# Designing a minibinder for a DNA-binding protein from Desulfovibrionaceae

Target, possibly one domain of the full protein: MDIRGPFHNQKNAAKYCGYSPSTFCKKLKGYKLPMAGPDLKRYPQSVLDAWMENPEAFRPQKRRARHKPVQVKV

Starting binder: SEEEDDDIADDNSIEALQQRYNHLQSILNQLEAQLAQGAGQMPEEEIRDLRRAIRIKRRILRKIRRKIRRLQS

Backbone model:
């Protein structure tokens, strides 16, 4: 995945996705987005777009990795 | 838990959905203007990012509009 700017703070990231900051925080619960910046507090625009397109790609793999040891046959 | 309706929307308030629609429409207009005016002067990767962002915004705007109409009916 190409991580490209602009790099948004939380307030601007929320606006970019069309949410208030509080709603954005709620929506982000349960997802793990690749962050940028020295404190990992910046949201790359490409990541925000990918998240909005397919949120499931950013869920932590709690269920698929640990549900059962099923071998992928191919 | 997973949402049942929208990919990342949990608000059933028409007011909040309309506000989100207006914000995203404004961002879409800016992205389209950037692409139209700067395509020959940008790195290829920025152009691809802009095109992807535009497509995603249009898709989300359609979903929001559909949900607003469902809540109004």
């Amino acid at each position: 995945m190409d991580i490209r700017g602009p790099f948004h703070n939380q307030k601007n990231a929320a606006k970019y996705c069309g949410y208030s900051p509080s709603t954005f925080c709620k929506k982000l619960k349960g997802y793990k987005l690749p962050m940028a910046g020295p404190d990992l507090k910046r949201y790359p625009q490409s990541v925000l777009d990918a998240w909005m397109e397919n949120p499931e790609a950013f869920r932590p793999q709690k269920r698929r990795a640990r549900h059962k040891p099923v071998q992928v046959k191919v | 838990s997973e949402e049942e309706d929208d990919d990342i929307a949990d608000d059933n308030s028409i007011e909040a959905l309309q506000q989100r629609y207006n914000h995203l429409q404004s961002i879409l207009n800016q992205l389209e203007a950037q692409l139209a005016q700067g395509a020959g002067q940008m790195p290829e990767e920025e152009i691809r990012d802009l095109r992807r962002a535009i497509r995603i915004k249009r898709r989300i705007l359609r979903k929001i509009r559909r949900k607003i109409r469902r809540l109004q009916s």

None of these binders has been made or tested, so every structure and binding effect here is a prediction.

## Design 1

Q: What does E45L+E46Y do in the binder's second helix?

A: The pair is expected to reduce affinity. Two acidic side chains become more hydrophobic, but neither this design nor the start has a reliable placement on the target, so contacts cannot explain the result. The start remains the incumbent, the best design so far.

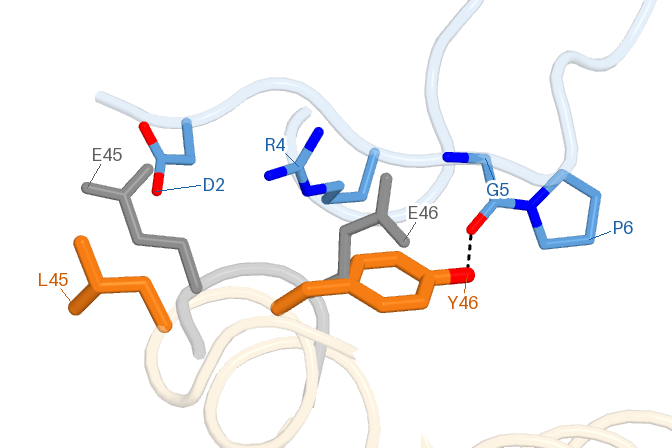
E45L+E46Y near target D2, R4, G5 and P6, with the old binder overlaid on the new pose, old side chains gray, new ones orange and target residues blue. Here and below, any dashes link polar atoms that lie close in one sampled model; some don't hold up in repeat predictions, and the text doesn't count them.

## Design 2

Q: How does the second helix respond to E46A alone?

A: Lower affinity is expected. Alanine removes a charge and generally suits helices, yet the binder's position stays uncertain, leaving no contact to blame. The swap is dropped.

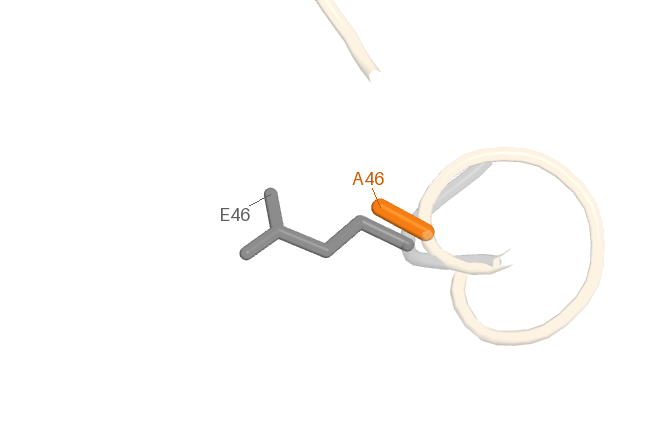
E46A, with the old binder overlaid on the new pose and no target residue close enough to draw.

## Design 3

Q: What comes of D11Y, in the binder's opening loop?

A: This swap is expected to reduce affinity. An aromatic ring replaces a short acid without producing a trustworthy pose, so the cause is unclear. The binder keeps D11.

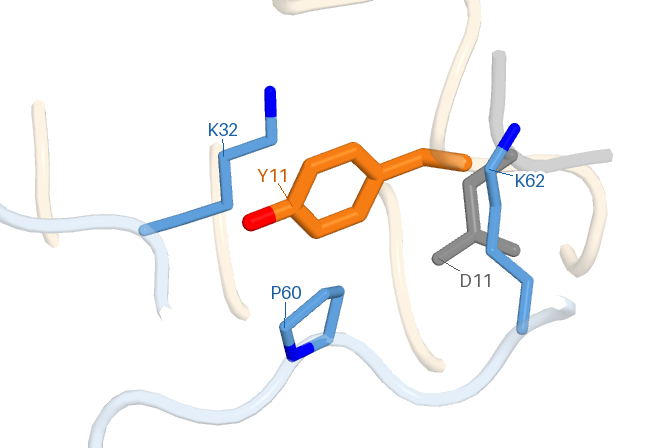
D11Y near target K32, P60 and K62, with the old binder overlaid on the new pose.

## Design 4

Q: How does L24R+N29Q fare in the binder's first helix?

A: The expected effect is reduced affinity. One swap puts a charge in place of a hydrophobic group and the other lengthens an amide. With no dependable interface to inspect, their effects cannot be separated, and the incumbent stands.

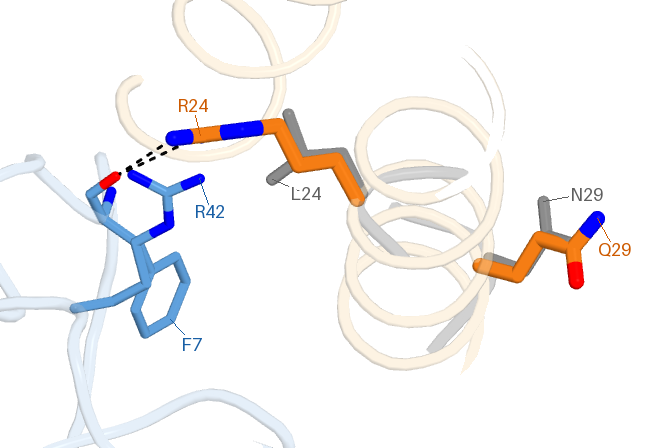
L24R+N29Q near target F7 and R42, with the old binder overlaid on the new pose.

## Design 5

Q: What follows from L24Y+E46D, one swap in each binder helix?

A: Affinity is expected to fall. Position 24 gains a ring and position 46 keeps its charge on a shorter side chain, but the model still cannot place the binder securely. Neither swap is kept.

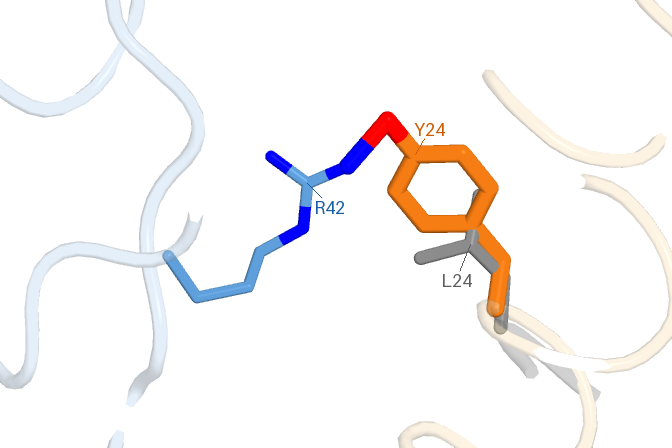
L24Y near target R42, with the old binder overlaid on the new pose.

## Design 6

Q: What does D6P+I27V do in the binder's loop and first helix?

A: Together they are expected to enhance affinity, and this design becomes the incumbent. A credible pose emerges. Binder P6 rests against target P55 and makes a backbone hydrogen bond to target Y19, while binder V27 lies against target Y16. Proline may stiffen the loop and the smaller valine may fit the ring well, though either swap could be responsible.

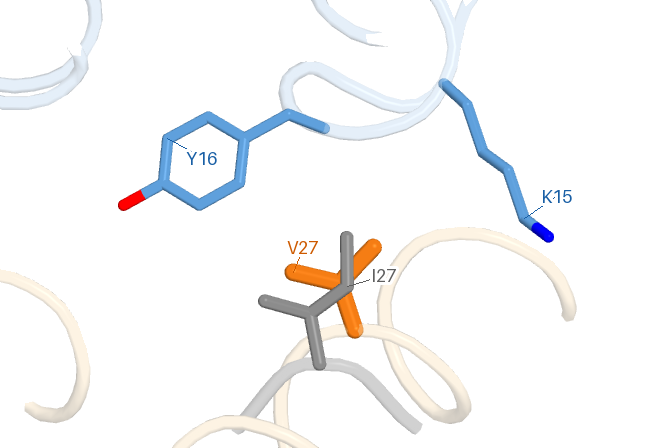
I27V beside target K15 and Y16.

## Design 7

Q: How does the binder respond to V27L+D49I, one swap in each helix?

A: The pair is expected to reduce affinity sharply and is discarded. In the incumbent, V27 touches target Y16 and binder D49 forms a salt bridge with target R4. Now the pose is uncertain again. Leucine may crowd the ring, and isoleucine cannot pair with arginine's charge.

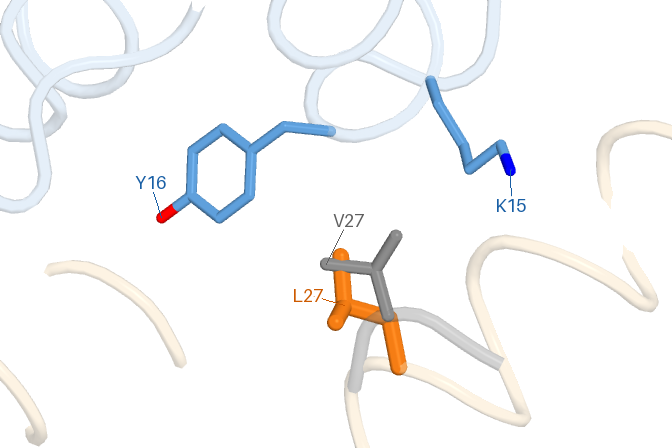
V27L beside target K15 and Y16.

## Design 8

Q: What happens with A9S+L31F, in the binder's loop and first helix?

A: Reduced affinity is expected, so the incumbent stays. Binder A9 only grazes target K27, whereas binder L31 sits against target Y16. After the swaps, no reliable pose remains. Phenylalanine may be too bulky beside that tyrosine, although the serine could also contribute.

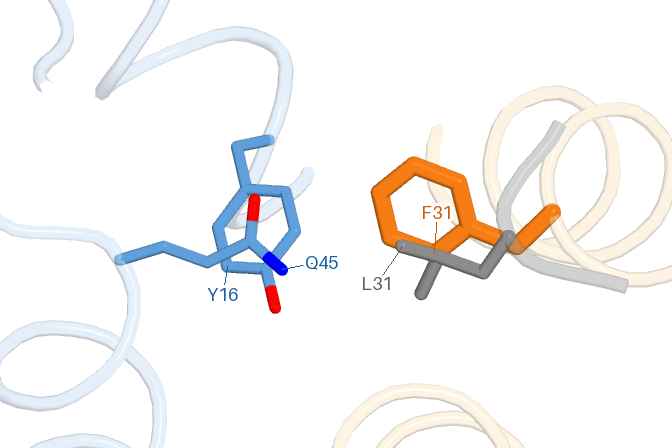
L31F beside target Y16 and Q45.

## Design 9

Q: What is the effect of K57H in the binder's second helix?

A: This single swap is expected to enhance affinity and is carried forward. The lysine lies against target Y16, hydrogen-bonds to it and forms a salt bridge with target D49. Histidine gives up the bridge but stays against Y16, hydrogen-bonding to its backbone, while binder I56 gains contact with target M52. A snug fit here appears to matter more than the charge pair.

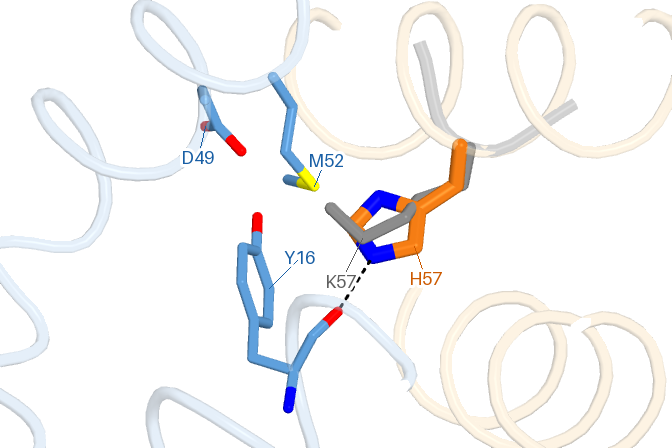
K57H among target Y16, D49 and M52.

## Design 10

Q: How does P6A+A53S fare, in the binder's loop and second helix?

A: Enhanced affinity is expected, giving a new incumbent. By now binder P6 only brushes the target, and A6 makes no lasting contact. Binder A53 scarcely reaches target Y16, Q45 and D49, but S53 hydrogen-bonds to all three. That small hydroxyl plausibly outweighs the loss of binder I56's contact with target M52, though the serine is not tried alone.

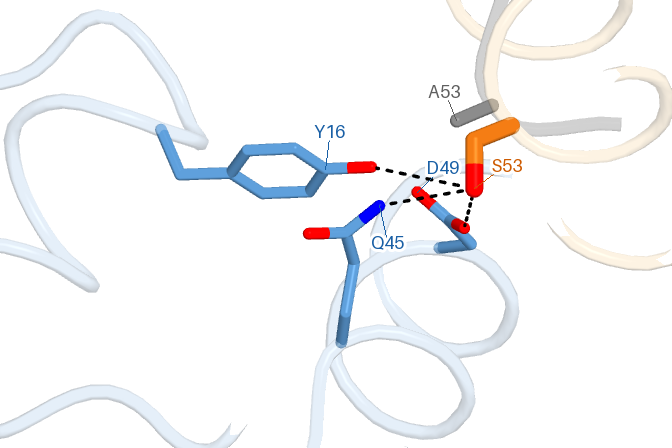
A53S among target Y16, Q45 and D49.

## Design 11

Q: What does R20E+L24H do in the binder's first helix?

A: A large drop in affinity is expected, and both swaps are rejected. Binder R20 hydrogen-bonds to target Y19 and the backbone of target C17, and lies along target G18 and Y19. Binder L24 covers target C17 and G18. The variant has no dependable pose, perhaps because glutamate cannot donate arginine's hydrogen bonds and histidine is a more polar cover than leucine.

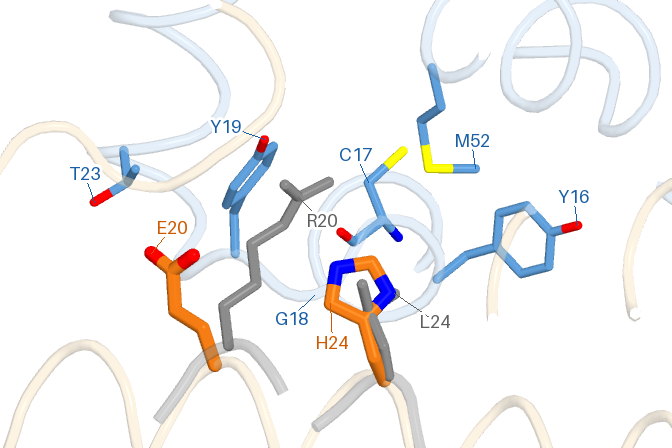
R20E+L24H with target Y16, C17, G18, Y19, T23 and M52.

## Design 12

Q: What comes of D49N+K63R in the binder's second helix?

A: The pair is expected to enhance affinity and joins the incumbent. Binder N49 still touches target R4, without the salt bridge. Where binder K63 hardly reaches target E53, R63 hydrogen-bonds to its backbone. The pose also shifts, bringing binder I8 against target K27, W51 and M52. Arginine's reach and this extra packing may both help.

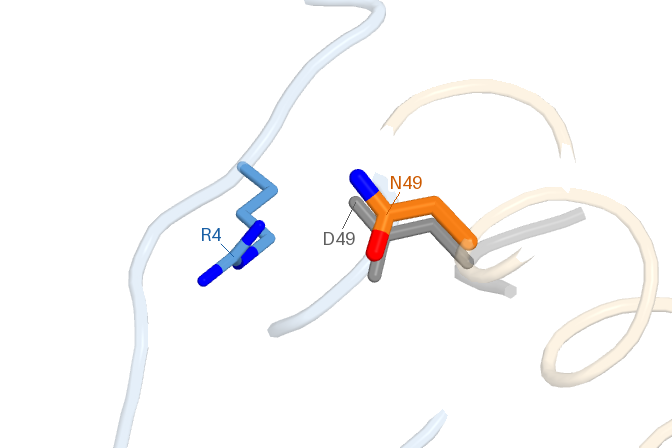
D49N beside target R4.

## Design 13

Q: How does the binder take R20K+R63Q, one swap in each helix?

A: These swaps are expected to reduce affinity greatly, so both arginines stay. Binder K20 still lies along target G18 and Y19 but loses the hydrogen bonds to target C17 and Y19. Binder Q63 loses the bond to target E53. Binder I8 also leaves target K27, W51 and P55 for Y19. The loss may therefore be spread over several sites.

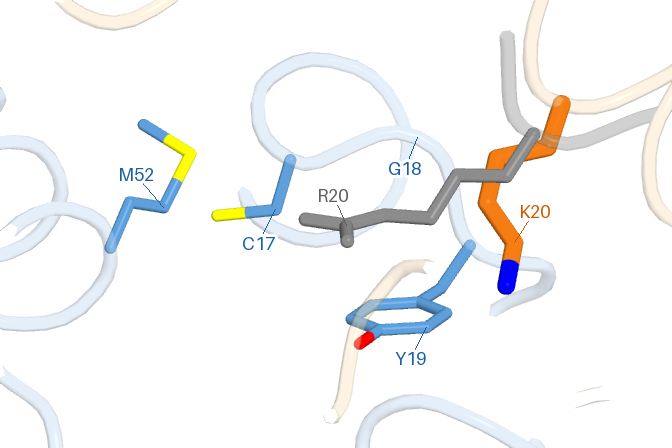
R20K with target C17, G18, Y19 and M52.

## Design 14

Q: What follows from D10Q+S53T, in the binder's loop and second helix?

A: Affinity is expected to fall steeply, and the incumbent holds. Binder D10 hydrogen-bonds to target Y19, and binder S53 to target Q45 and D49, but the variant cannot be placed reliably. Threonine keeps the hydroxyl, yet its extra methyl may crowd the site. Glutamine's greater length and missing charge could matter as well.

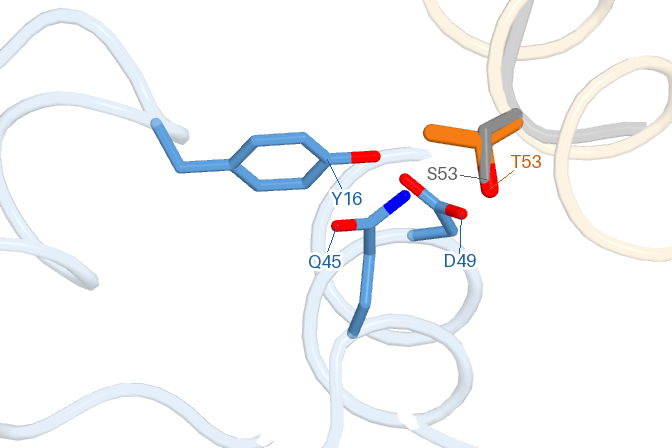
S53T near target Y16, Q45 and D49, with the variant overlaid on the earlier design's pose.

## Design 15

Q: What happens with I8A+R63K, in the binder's loop and second helix?

A: The expected result is reduced affinity, so neither swap is kept. Binder I8 rests on target K27, W51, M52 and P55, a patch alanine seems too small to cover. Neither A8 nor K63 holds a steady contact, so the bond to target E53 goes too. The pose moves, and binder A9 loses its backbone hydrogen bond to target K27.

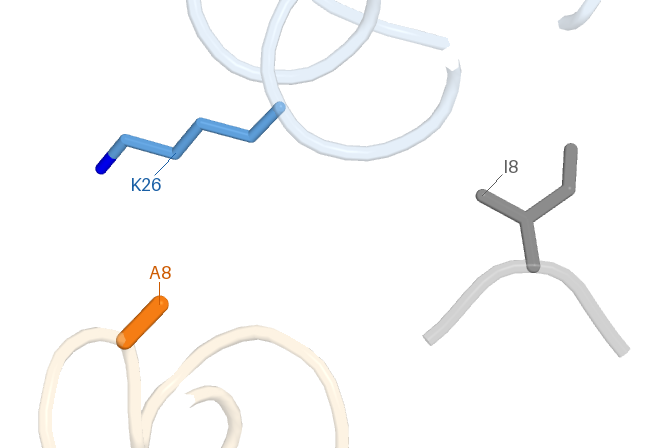
I8A near target K26, with the old binder overlaid on the new pose.

## Design 16

Q: How does I8V+R63D fare at the same two positions?

A: It is expected to reduce affinity substantially and is set aside. In a shifted pose, binder V8 meets target T23 and K26 instead of the W51 patch, and binder A9 again loses its bond to target K27. Binder D63 finds no stable partner. Aspartate cannot donate arginine's hydrogen bond and may be repelled by target E53.

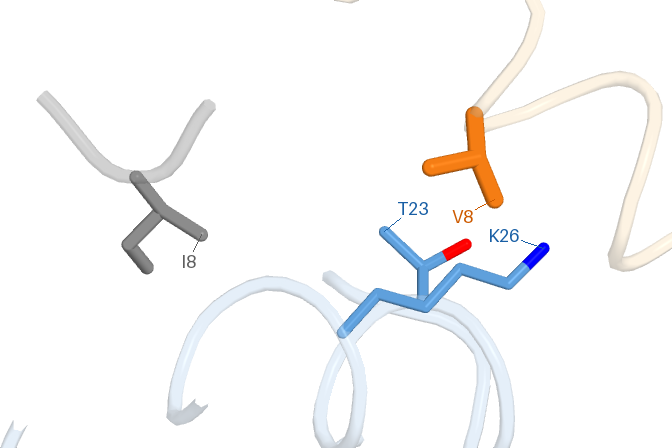
I8V near target T23 and K26, with the old binder overlaid on the new pose.

## Design 17

Q: What does A9W+R20K do in the binder's loop and first helix?

A: Much lower affinity is expected, leaving the incumbent in place. Binder W9 trades A9's backbone bond to target K27 for packing on target M52 and P55. The pose shifts, binder H57 gains a hydrogen bond to target Y16, and binder I8 loses target K27, W51 and M52. Binder K20 loses target G18 but keeps its hydrogen bonds to target C17 and Y19, so displacement of I8 is a plausible cause.

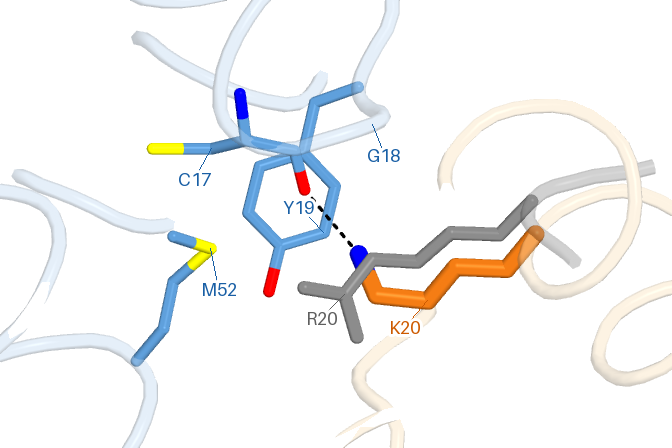
R20K with target C17, G18, Y19 and M52.

## Design 18

Q: What comes of H23N+H57I, one swap in each binder helix?

A: The pair is expected to enhance affinity and is kept. Like the histidine it replaces, binder N23 touches target G18, and it adds a hydrogen bond to that residue's backbone. Binder I57 gives up the bond to target Y16's backbone but lies against both Y16 and target M52. An amide suits exposed backbone and isoleucine suits a hydrophobic surface, so either may contribute.

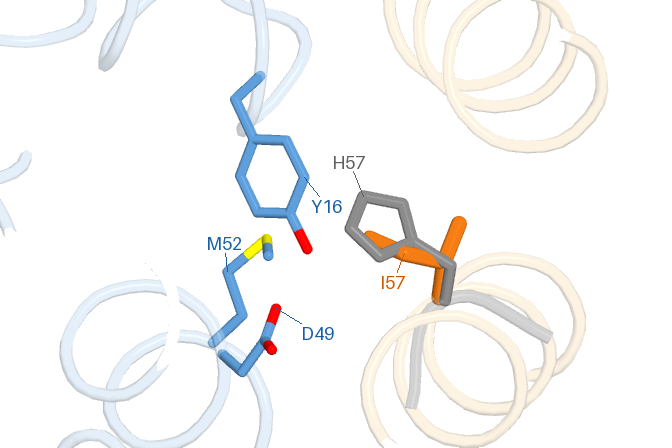
H57I among target Y16, D49 and M52.

## What this target wants from a binder

Design 18 is the best overall, with a confidently modelled interface and far higher expected affinity than the start. It carries D6A+H23N+I27V+D49N+A53S+K57I+K63R.

Final binder: SEEEDADIADDNSIEALQQRYNNLQSVLNQLEAQLAQGAGQMPEEEIRNLRRSIRIIRRILRRIRRKIRRLQS

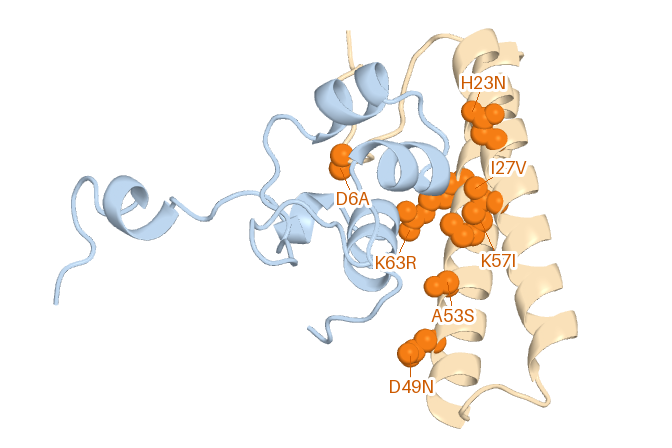
The whole final complex, with the target pale blue, the binder pale orange and side chains that differ from the start as orange spheres.

The predictions favor aliphatic side chains on the target's hydrophobic surfaces. Binder V27, L31 and I57 surround target Y16, while binder I57 and I60 cover target M52. Binder L24 lies on target C17 and G18, binder I56 on target D49 and E53, and binder I8 reaches from the loop to target W51 and P55.

They also favor well-placed hydrogen bonding. Binder R20 engages target Y19 and the backbone of target C17, binder N23 the backbone of target G18, and binder R63 the backbones of target M52 and E53. The small binder S53 bonds to target Q45 and D49. Salt bridges join binder D11 to target K27 and binder R59 to target E53, whereas those made earlier by binder D49 and K57 appear dispensable.

The predictions disfavor extra bulk at binder positions 9, 27 and 31, threonine at 53, smaller side chains at 8, and replacing the arginines at 20 and 63. All these warnings come from paired swaps, so they are best applied as cautions about fit and reach, with no single residue proven responsible.